The target is a DUF7344 domain-containing protein from Halogeometricum.

Target sequence: MAKIRPRLDLDDVCSALRSERRRRTVRLLANRSGATTRAELARTLAEEDPEGATSEAVELSLYHVHLPKLVDLNAVRHDADAGTVAITETGRRIHQYLDEADRTGCE

Starting nanobody, numbered sequentially along the chain: EVQLVESGGGVVQPGGSLRLSCVASRIDIGKVNVAWYRQTPGNQRDWLATISHRGLTLYADSVKGRFTVSRDNAKNTVYLQMNSLRPEDTALYYCRDDNSGYWGQGTLVTVSS

Modelled complex:
Amino acid sequence: MAKIRPRLDLDDVCSALRSERRRRTVRLLANRSGATTRAELARTLAEEDPEGATSEAVELSLYHVHLPKLVDLNAVRHDADAGTVAITETGRRIHQYLDEADRTGCE
Amino acid sequence: EVQLVESGGGVVQPGGSLRLSCVASRIDIGKVNVAWYRQTPGNQRDWLATISHRGLTLYADSVKGRFTVSRDNAKNTVYLQMNSLRPEDTALYYCRDDNSGYWGQGTLVTVSS
Repeated sequence: MAKIRPRLDLDDVCSALRSERRRRTVRLLANRSGATTRAELARTLAEEDPEGATSEAVELSLYHVHLPKLVDLNAVRHDADAGTVAITETGRRIHQYLDEADRTGCE
Repeated sequence: EVQLVESGGGVVQPGGSLRLSCVASRIDIGKVNVAWYRQTPGNQRDWLATISHRGLTLYADSVKGRFTVSRDNAKNTVYLQMNSLRPEDTALYYCRDDNSGYWGQGTLVTVSS
């Protein structure tokens, strides 16, 4: 059963991007030319985390909470076994939308 | 082969408590991340809680404050303490070694009046 509808559901995008961590994840991945590891992504997110979370705690939340939600949007590819993450073409479109969402708000 | 065996499921009234156990063999649960999931018929398995090899815990919002994951390395066992159970907690509960991807066979929890 193949879906060939590449359109973004705005409500799904806004819901998934209510999390600052997910927004920062999309921005970080969009600024890269290739895949990164989940561990490296977690380390970078932890450095600027306002709550002071450790990179270990951030990586657990990426694995169980944030990356699954971004995969559901088709915004990232996550190979859980290899521990690699890459932005998709859809994710780059969502990144562009983030600037508009900041100006207009997703509620 | 890695083997995980869940136990402790049963029938309980709303508001009740249960403690699930996940006994592992052929792995050291102190060196892997172990997570609890649950599944209702016709749905995907939902993640509930994880204890990392370093002892960090993380919970899904739906169970935070009611469920507690812990472990006993000497018994090679991970526990899920479930308090304030609700009918919507009725499910088949699994533990998983998130490093190797092996699942237990599950233990049934039924919360009913």

All structures and binding effects described here are computational predictions, not measurements.

Trial 1 applies Thr50→Ile/Ser52→Ala/Leu56→Phe/Asp98→Glu to the starting nanobody, the initial template. Its Thr50 and Asp98 hydrogen-bond to target His64, Ser52 grazes target Leu60, Leu56 rests against target Glu56 and Ala57, and Asp98 also meets target Tyr63. The calculation strongly disfavors the variant and yields no reliable binding mode. Isoleucine cannot supply the threonine's hydrogen bond, but no single substitution can be blamed.

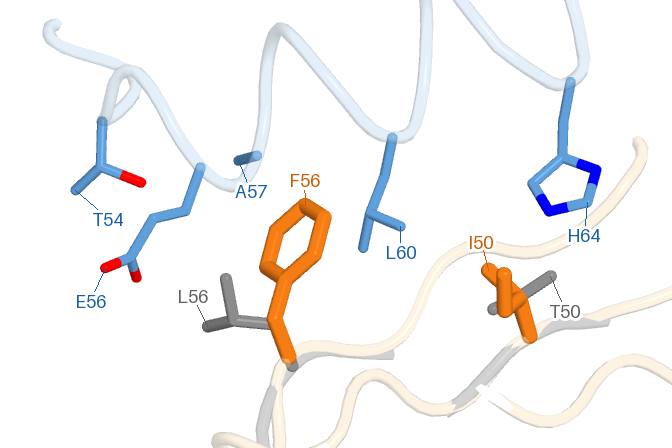
Leu56→Phe and Thr50→Ile overlaid on the template pose near target Glu56, Ala57, Leu60 and His64, with old side chains gray, new ones orange and target residues blue. Throughout, dashed lines are the polar contacts of just the one model drawn; the description keeps to bonds found in a majority of the models.

Trial 2 makes Asn33→His in CDR1, where the asparagine only brushes target Leu60. The substitution is disfavored, and the nanobody cannot be placed with confidence. The ring may fit poorly in these surroundings, although so faint an original contact explains little.

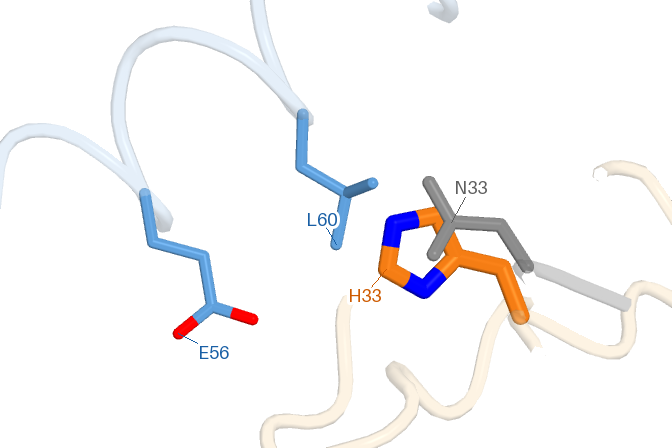
Asn33→His beside target Glu56 and Leu60.

In trial 3, Ser52→Phe replaces a CDR2 serine at the edge of target Leu60. This is heavily disfavored, with no dependable pose. An aromatic ring probably needs more room than this position offers.

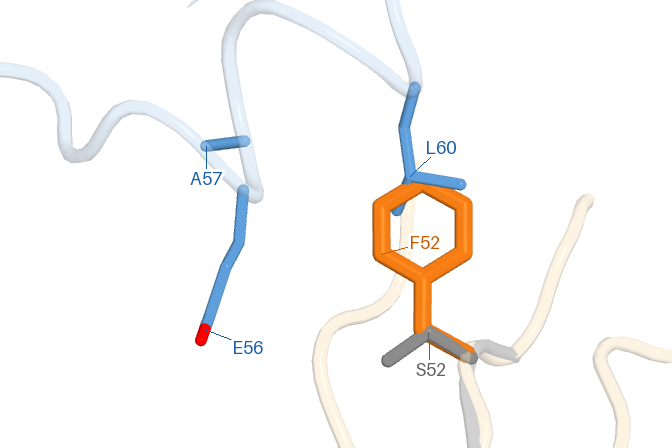
Ser52→Phe overlaid on the template pose near target Glu56, Ala57 and Leu60.

Trial 4 introduces Arg54→Ser in CDR2, where the arginine lies against target Glu56. The calculation favors the variant, which becomes the template. Ser54 hydrogen-bonds to the glutamate, suggesting that a short, well-placed hydroxyl suits this carboxylate better than a long, flexible side chain of opposite charge.

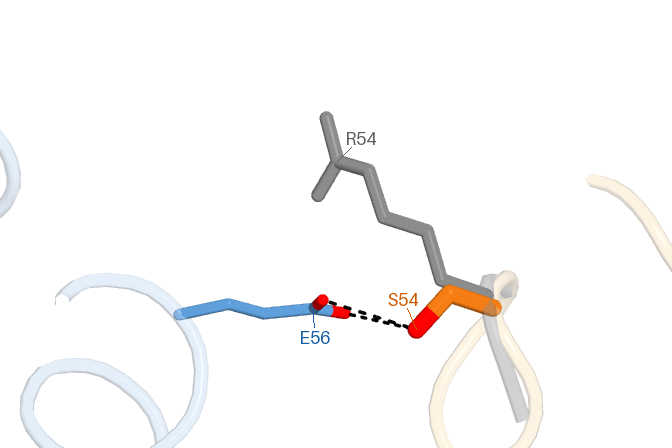
Arg54→Ser beside target Glu56.

Trial 5 tests Ser52→Gly, removing a hydroxyl that now also hydrogen-bonds to target Glu56. The variant is strongly disfavored and has no trustworthy pose. This template may rely on that bond to position CDR2.

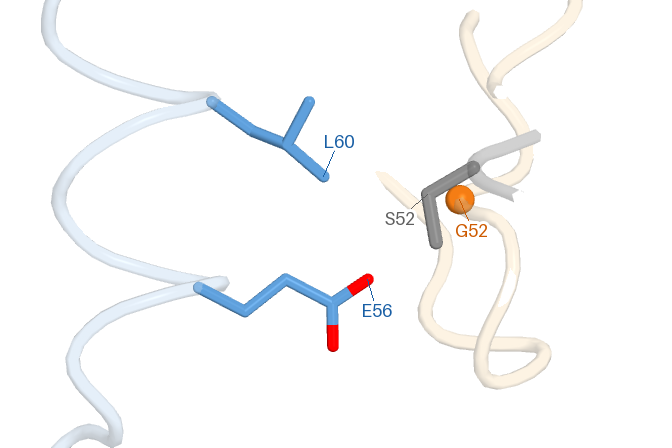
Ser52→Gly beside target Glu56 and Leu60.

Trial 6 combines Thr50→Ser/Ser54→Tyr/Leu58→Met/Arg96→Met. In the template, Thr50 contacts target Leu60 and His64, Ser54 bonds to target Glu56, Leu58 covers target Leu60 and Ser61, and Arg96 hydrogen-bonds to target Tyr63. The set is disfavored by a wide margin, and its placement is uncertain. Contacts along much of the helical site are altered together, so their contributions cannot be separated.

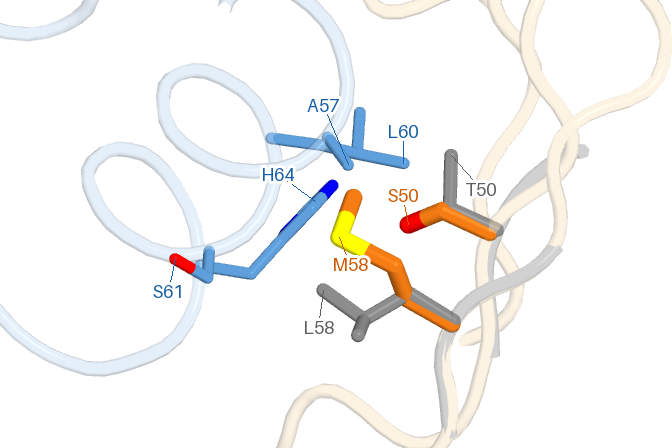
Leu58→Met and Thr50→Ser overlaid on the template pose near target Ala57, Leu60, Ser61 and His64.

Trial 7 applies Asn33→His to the Ser54 template, in which the asparagine still skims target Leu60. The calculation disfavors it. His33 makes the same marginal contact, while framework Trp47 of the nanobody loses its packing against target Val65. The larger residue may shift the binder without adding useful contact.

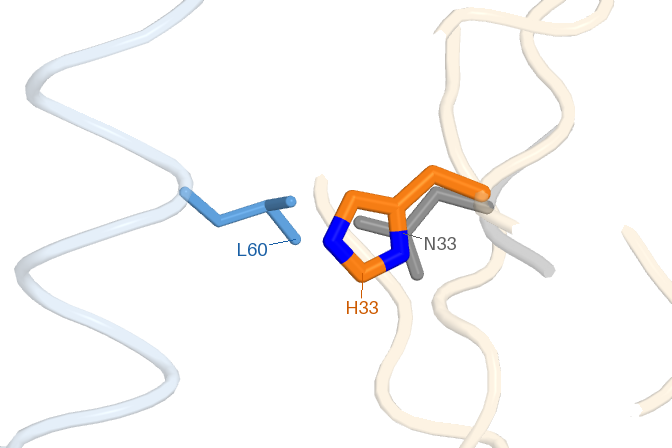
Asn33→His beside target Leu60.

Trial 8 makes Asn33→Leu/Ser52→His/His53→Met/Ser54→Arg. Both serines hydrogen-bond to target Glu56, which His53 lightly touches, and Asn33 sits at the fringe of target Leu60. The combination is strongly disfavored, and no credible complex emerges. It reverses the favored change at position 54 and may crowd the glutamate, although the individual effects are unresolved.

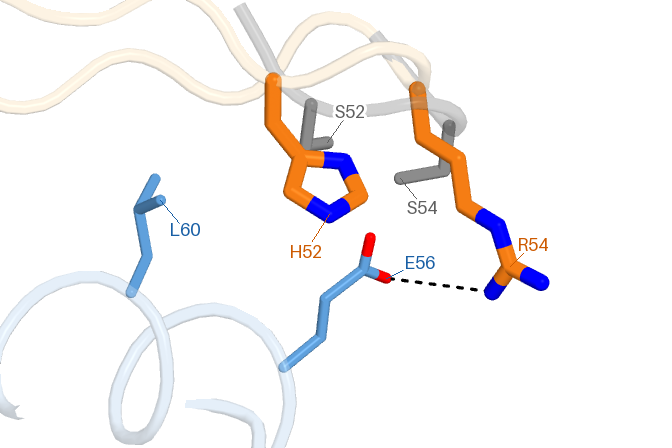
Ser52→His and Ser54→Arg beside target Glu56 and Leu60.

Trial 9 tests His53→Ser, replacing the CDR2 histidine that grazes target Glu56. The substitution is favored and joins Ser54 in the template. Ser53 has no persistent contact with the target, so the contacts do not explain the gain. A smaller residue may let the loop settle more easily.

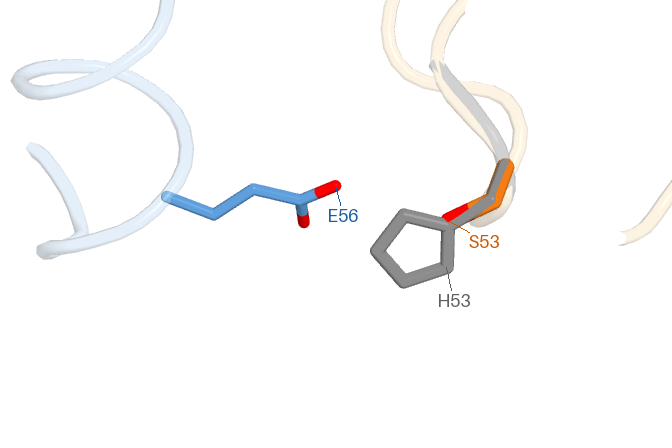
His53→Ser beside target Glu56.

Trial 10 makes Ser52→Gly in this template, where Ser52 retains its hydrogen bond to target Glu56. The calculation strongly disfavors it, again without a reliable pose. Neighboring Ser53 apparently does not compensate for the missing hydroxyl in this setting.

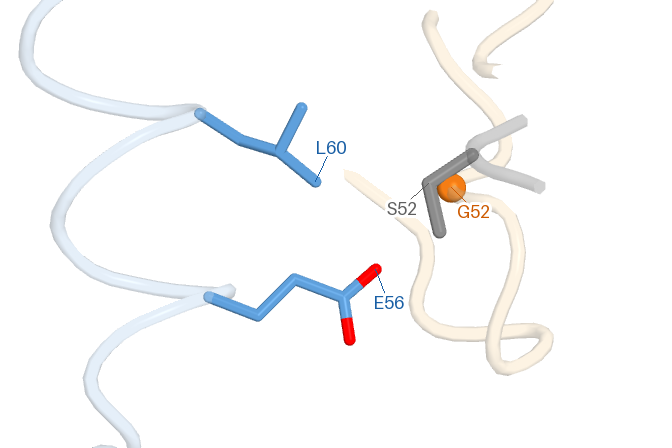
Ser52→Gly with target Glu56 and Leu60.

In trial 11, Asp98→Leu replaces the CDR3 aspartate that packs against target Tyr63 and hydrogen-bonds to target His64. The calculation is essentially indifferent, and the template is retained. Leu98 keeps the tyrosine contact but not the hydrogen bond, and nanobody Thr50 no longer packs against His64. Nonpolar contact with the aromatic ring may offset these losses.

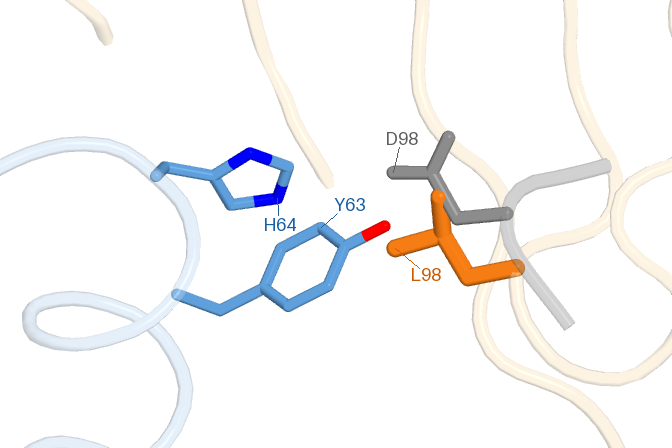
Asp98→Leu beside target Tyr63 and His64.

Trial 12 introduces Asn33→His alongside Ser53 and Ser54, with the asparagine still in marginal contact with target Leu60. The variant is disfavored. His33 only brushes target Glu56 and Leu60, and nanobody Leu56 loses its contact with Leu60. Here too, the ring seems to disturb existing packing without seating itself.

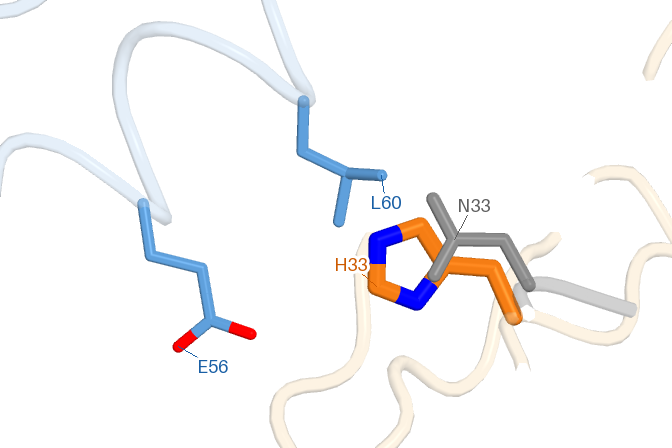
Asn33→His with target Glu56 and Leu60.

Trial 13 applies Ile29→Val/Leu56→Ile/Leu58→Ala/Asn99→Thr. Ile29 and Asn99 make no lasting target contact, whereas Leu56 lies against target Glu56, Ala57 and Leu60, and Leu58 against target Leu60 and Ser61. The calculation heavily disfavors the set and leaves the binding mode unresolved. Reduced nonpolar coverage of Leu60 is a plausible but untested cause.

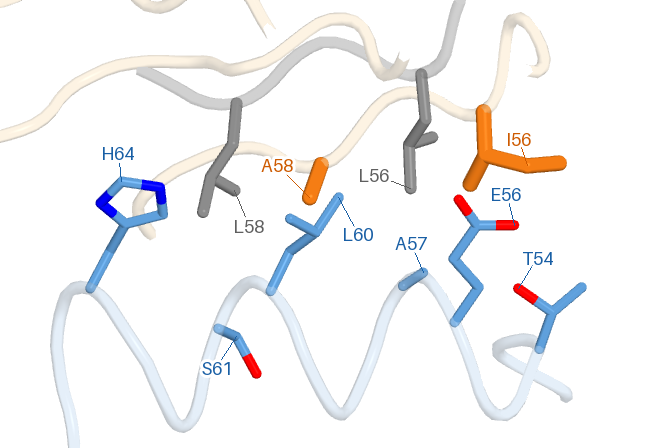
Leu56→Ile and Leu58→Ala near target Glu56, Ala57, Leu60 and Ser61.

Trial 14 combines Gly30→Ser/Asn33→Phe/Leu56→Ile/Asp98→Glu. Gly30 has no steady target contact and Asn33 skims target Leu60, while Leu56 spans target Glu56, Ala57 and Leu60, and Asp98 engages target Tyr63 and His64. The variant is strongly disfavored. Phe33 packs against Glu56 and Leu60, but Ile56 loses Leu60, and Ser30 makes no stable contact. Glu98 gives up His64 and hydrogen-bonds to Tyr63, while nanobody Arg96 loses its bond to that tyrosine. This rearrangement may be costly, but no substitution is isolated.

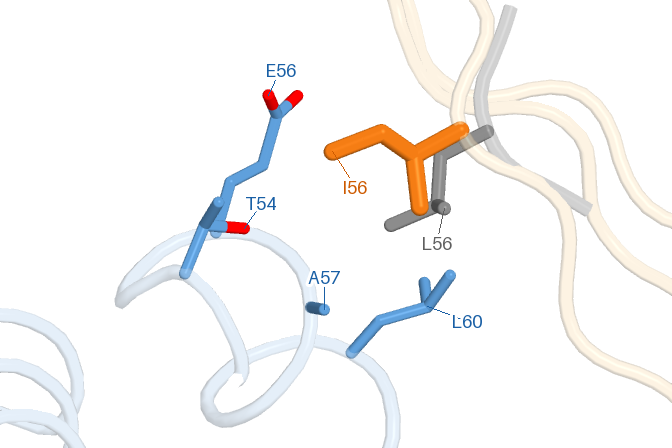
Leu56→Ile near target Glu56, Ala57 and Leu60.

Trial 15 makes Asn33→His/Ser52→Gly/Leu56→Val/Asp98→Leu. Asn33, Leu56 and Asp98 start with the contacts just described, and Ser52 is hydrogen-bonded to target Glu56. The calculation favors the combination, and all four substitutions enter the template. His33 now packs against target Glu56 and Leu60, both of which Gly52 only grazes. Val56 keeps target Glu56 and Ala57, and Leu98 keeps target Tyr63, although nanobody Thr50 loses packing against target His64. Nanobody Ser53 gains side-chain and backbone hydrogen bonds to Glu56, and Ser54 adds a backbone bond.

His33 and Gly52 are each disfavored alone, so their effects depend on context. Smaller residues at 52 and 56 may make room for the histidine and let CDR2 close around the glutamate, replacing the bond from Ser52. The gain can be assigned only to the set.

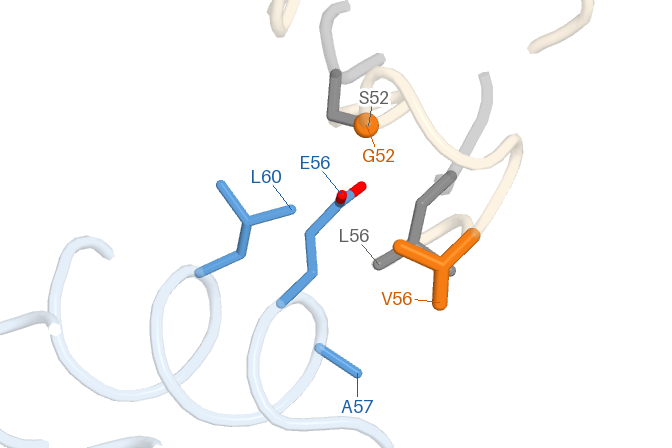
Leu56→Val and Ser52→Gly near target Glu56, Ala57 and Leu60.

Trial 16 tests Val56→Ser, where the valine rests on target Glu56 and Ala57. The variant is neither favored nor disfavored, so Val56 stays. Ser56 preserves both contacts and adds side-chain and backbone hydrogen bonds to Glu56, which the backbone of nanobody Gly55 also binds. Nanobody Trp47, however, loses target Val65. Extra bonding at one end of the site may be offset by looser packing at the other.

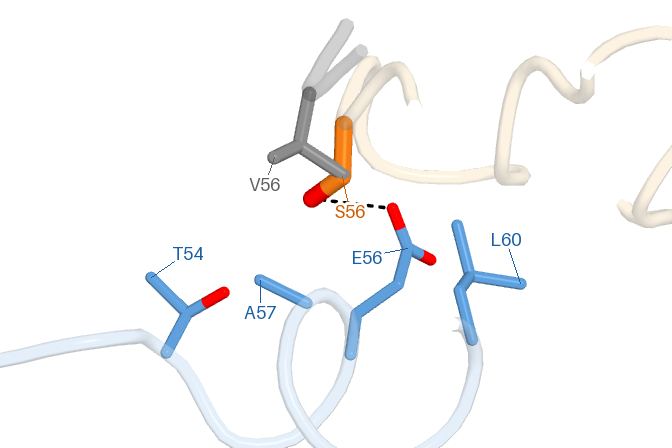
Val56→Ser near target Glu56, Ala57 and Leu60.

Trial 17 applies His33→Leu/Thr50→Asp/Leu58→Tyr/Arg96→Lys. His33, Thr50 and Leu58 all pack against target Leu60 and also reach target Glu56, His64 and Ser61, respectively, while Arg96 now only brushes target Tyr63. The calculation strongly disfavors the variant, which has no dependable pose. A charge and a bulky ring beside Leu60 may be poorly accommodated, though neither is tested alone.

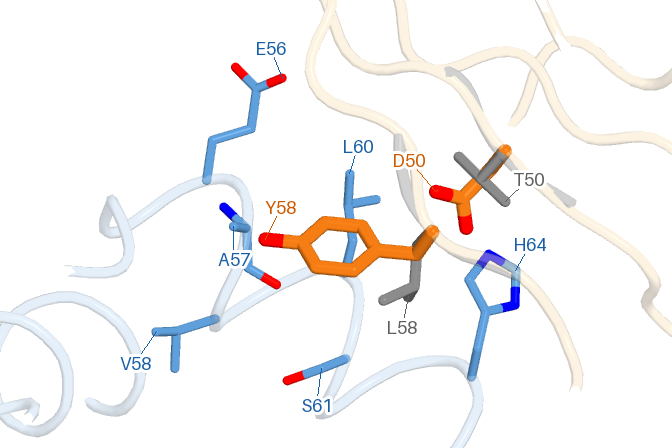
Leu58→Tyr and Thr50→Asp overlaid on the template pose near target Leu60, Ser61 and His64.

The best design is the template from trial 15, carrying Asn33→His/Ser52→Gly/His53→Ser/Arg54→Ser/Leu56→Val/Asp98→Leu. It is strongly favored over the starting nanobody, and its interface is predicted with confidence.

Final sequence: EVQLVESGGGVVQPGGSLRLSCVASRIDIGKVHVAWYRQTPGNQRDWLATIGSSGVTLYADSVKGRFTVSRDNAKNTVYLQMNSLRPEDTALYYCRDLNSGYWGQGTLVTVSS

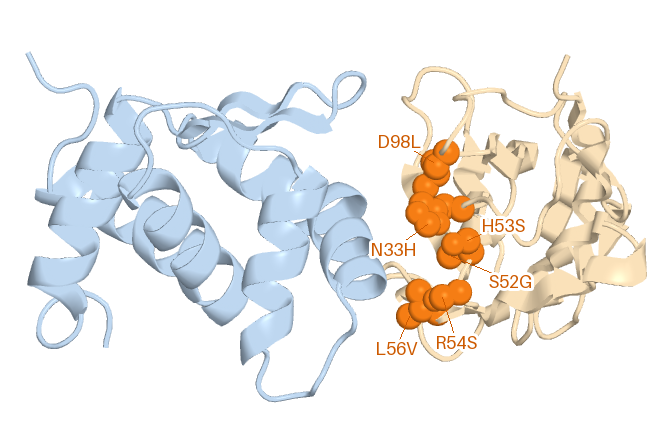
The final complex, with the target pale blue, the nanobody pale orange and side chains that differ from the start shown as orange spheres.

The predictions favor a binder that follows the target's helical surface from Glu56 to Val65. Target Glu56 is best met by a compact CDR2, with serines at 53 and 54 offering hydroxyl and backbone hydrogen bonds. Binder position 56 accepts valine or serine against target Glu56 and Ala57, and position 98 accepts leucine or aspartate against target Tyr63. Binder His33, Thr50 and Leu58 cover target Leu60, while Trp47 and Thr50 hydrogen-bond to target His64 and Trp47 packs against target Val65. These last three binder residues are prudent to keep, although Trp47 is never varied and Thr50 and Leu58 change only within strongly disfavored combinations. The calculations argue against bulk at position 52, arginine at 54, and introducing His33 or Gly52 alone, since those two are favored only in a set that also includes Val56 and Leu98.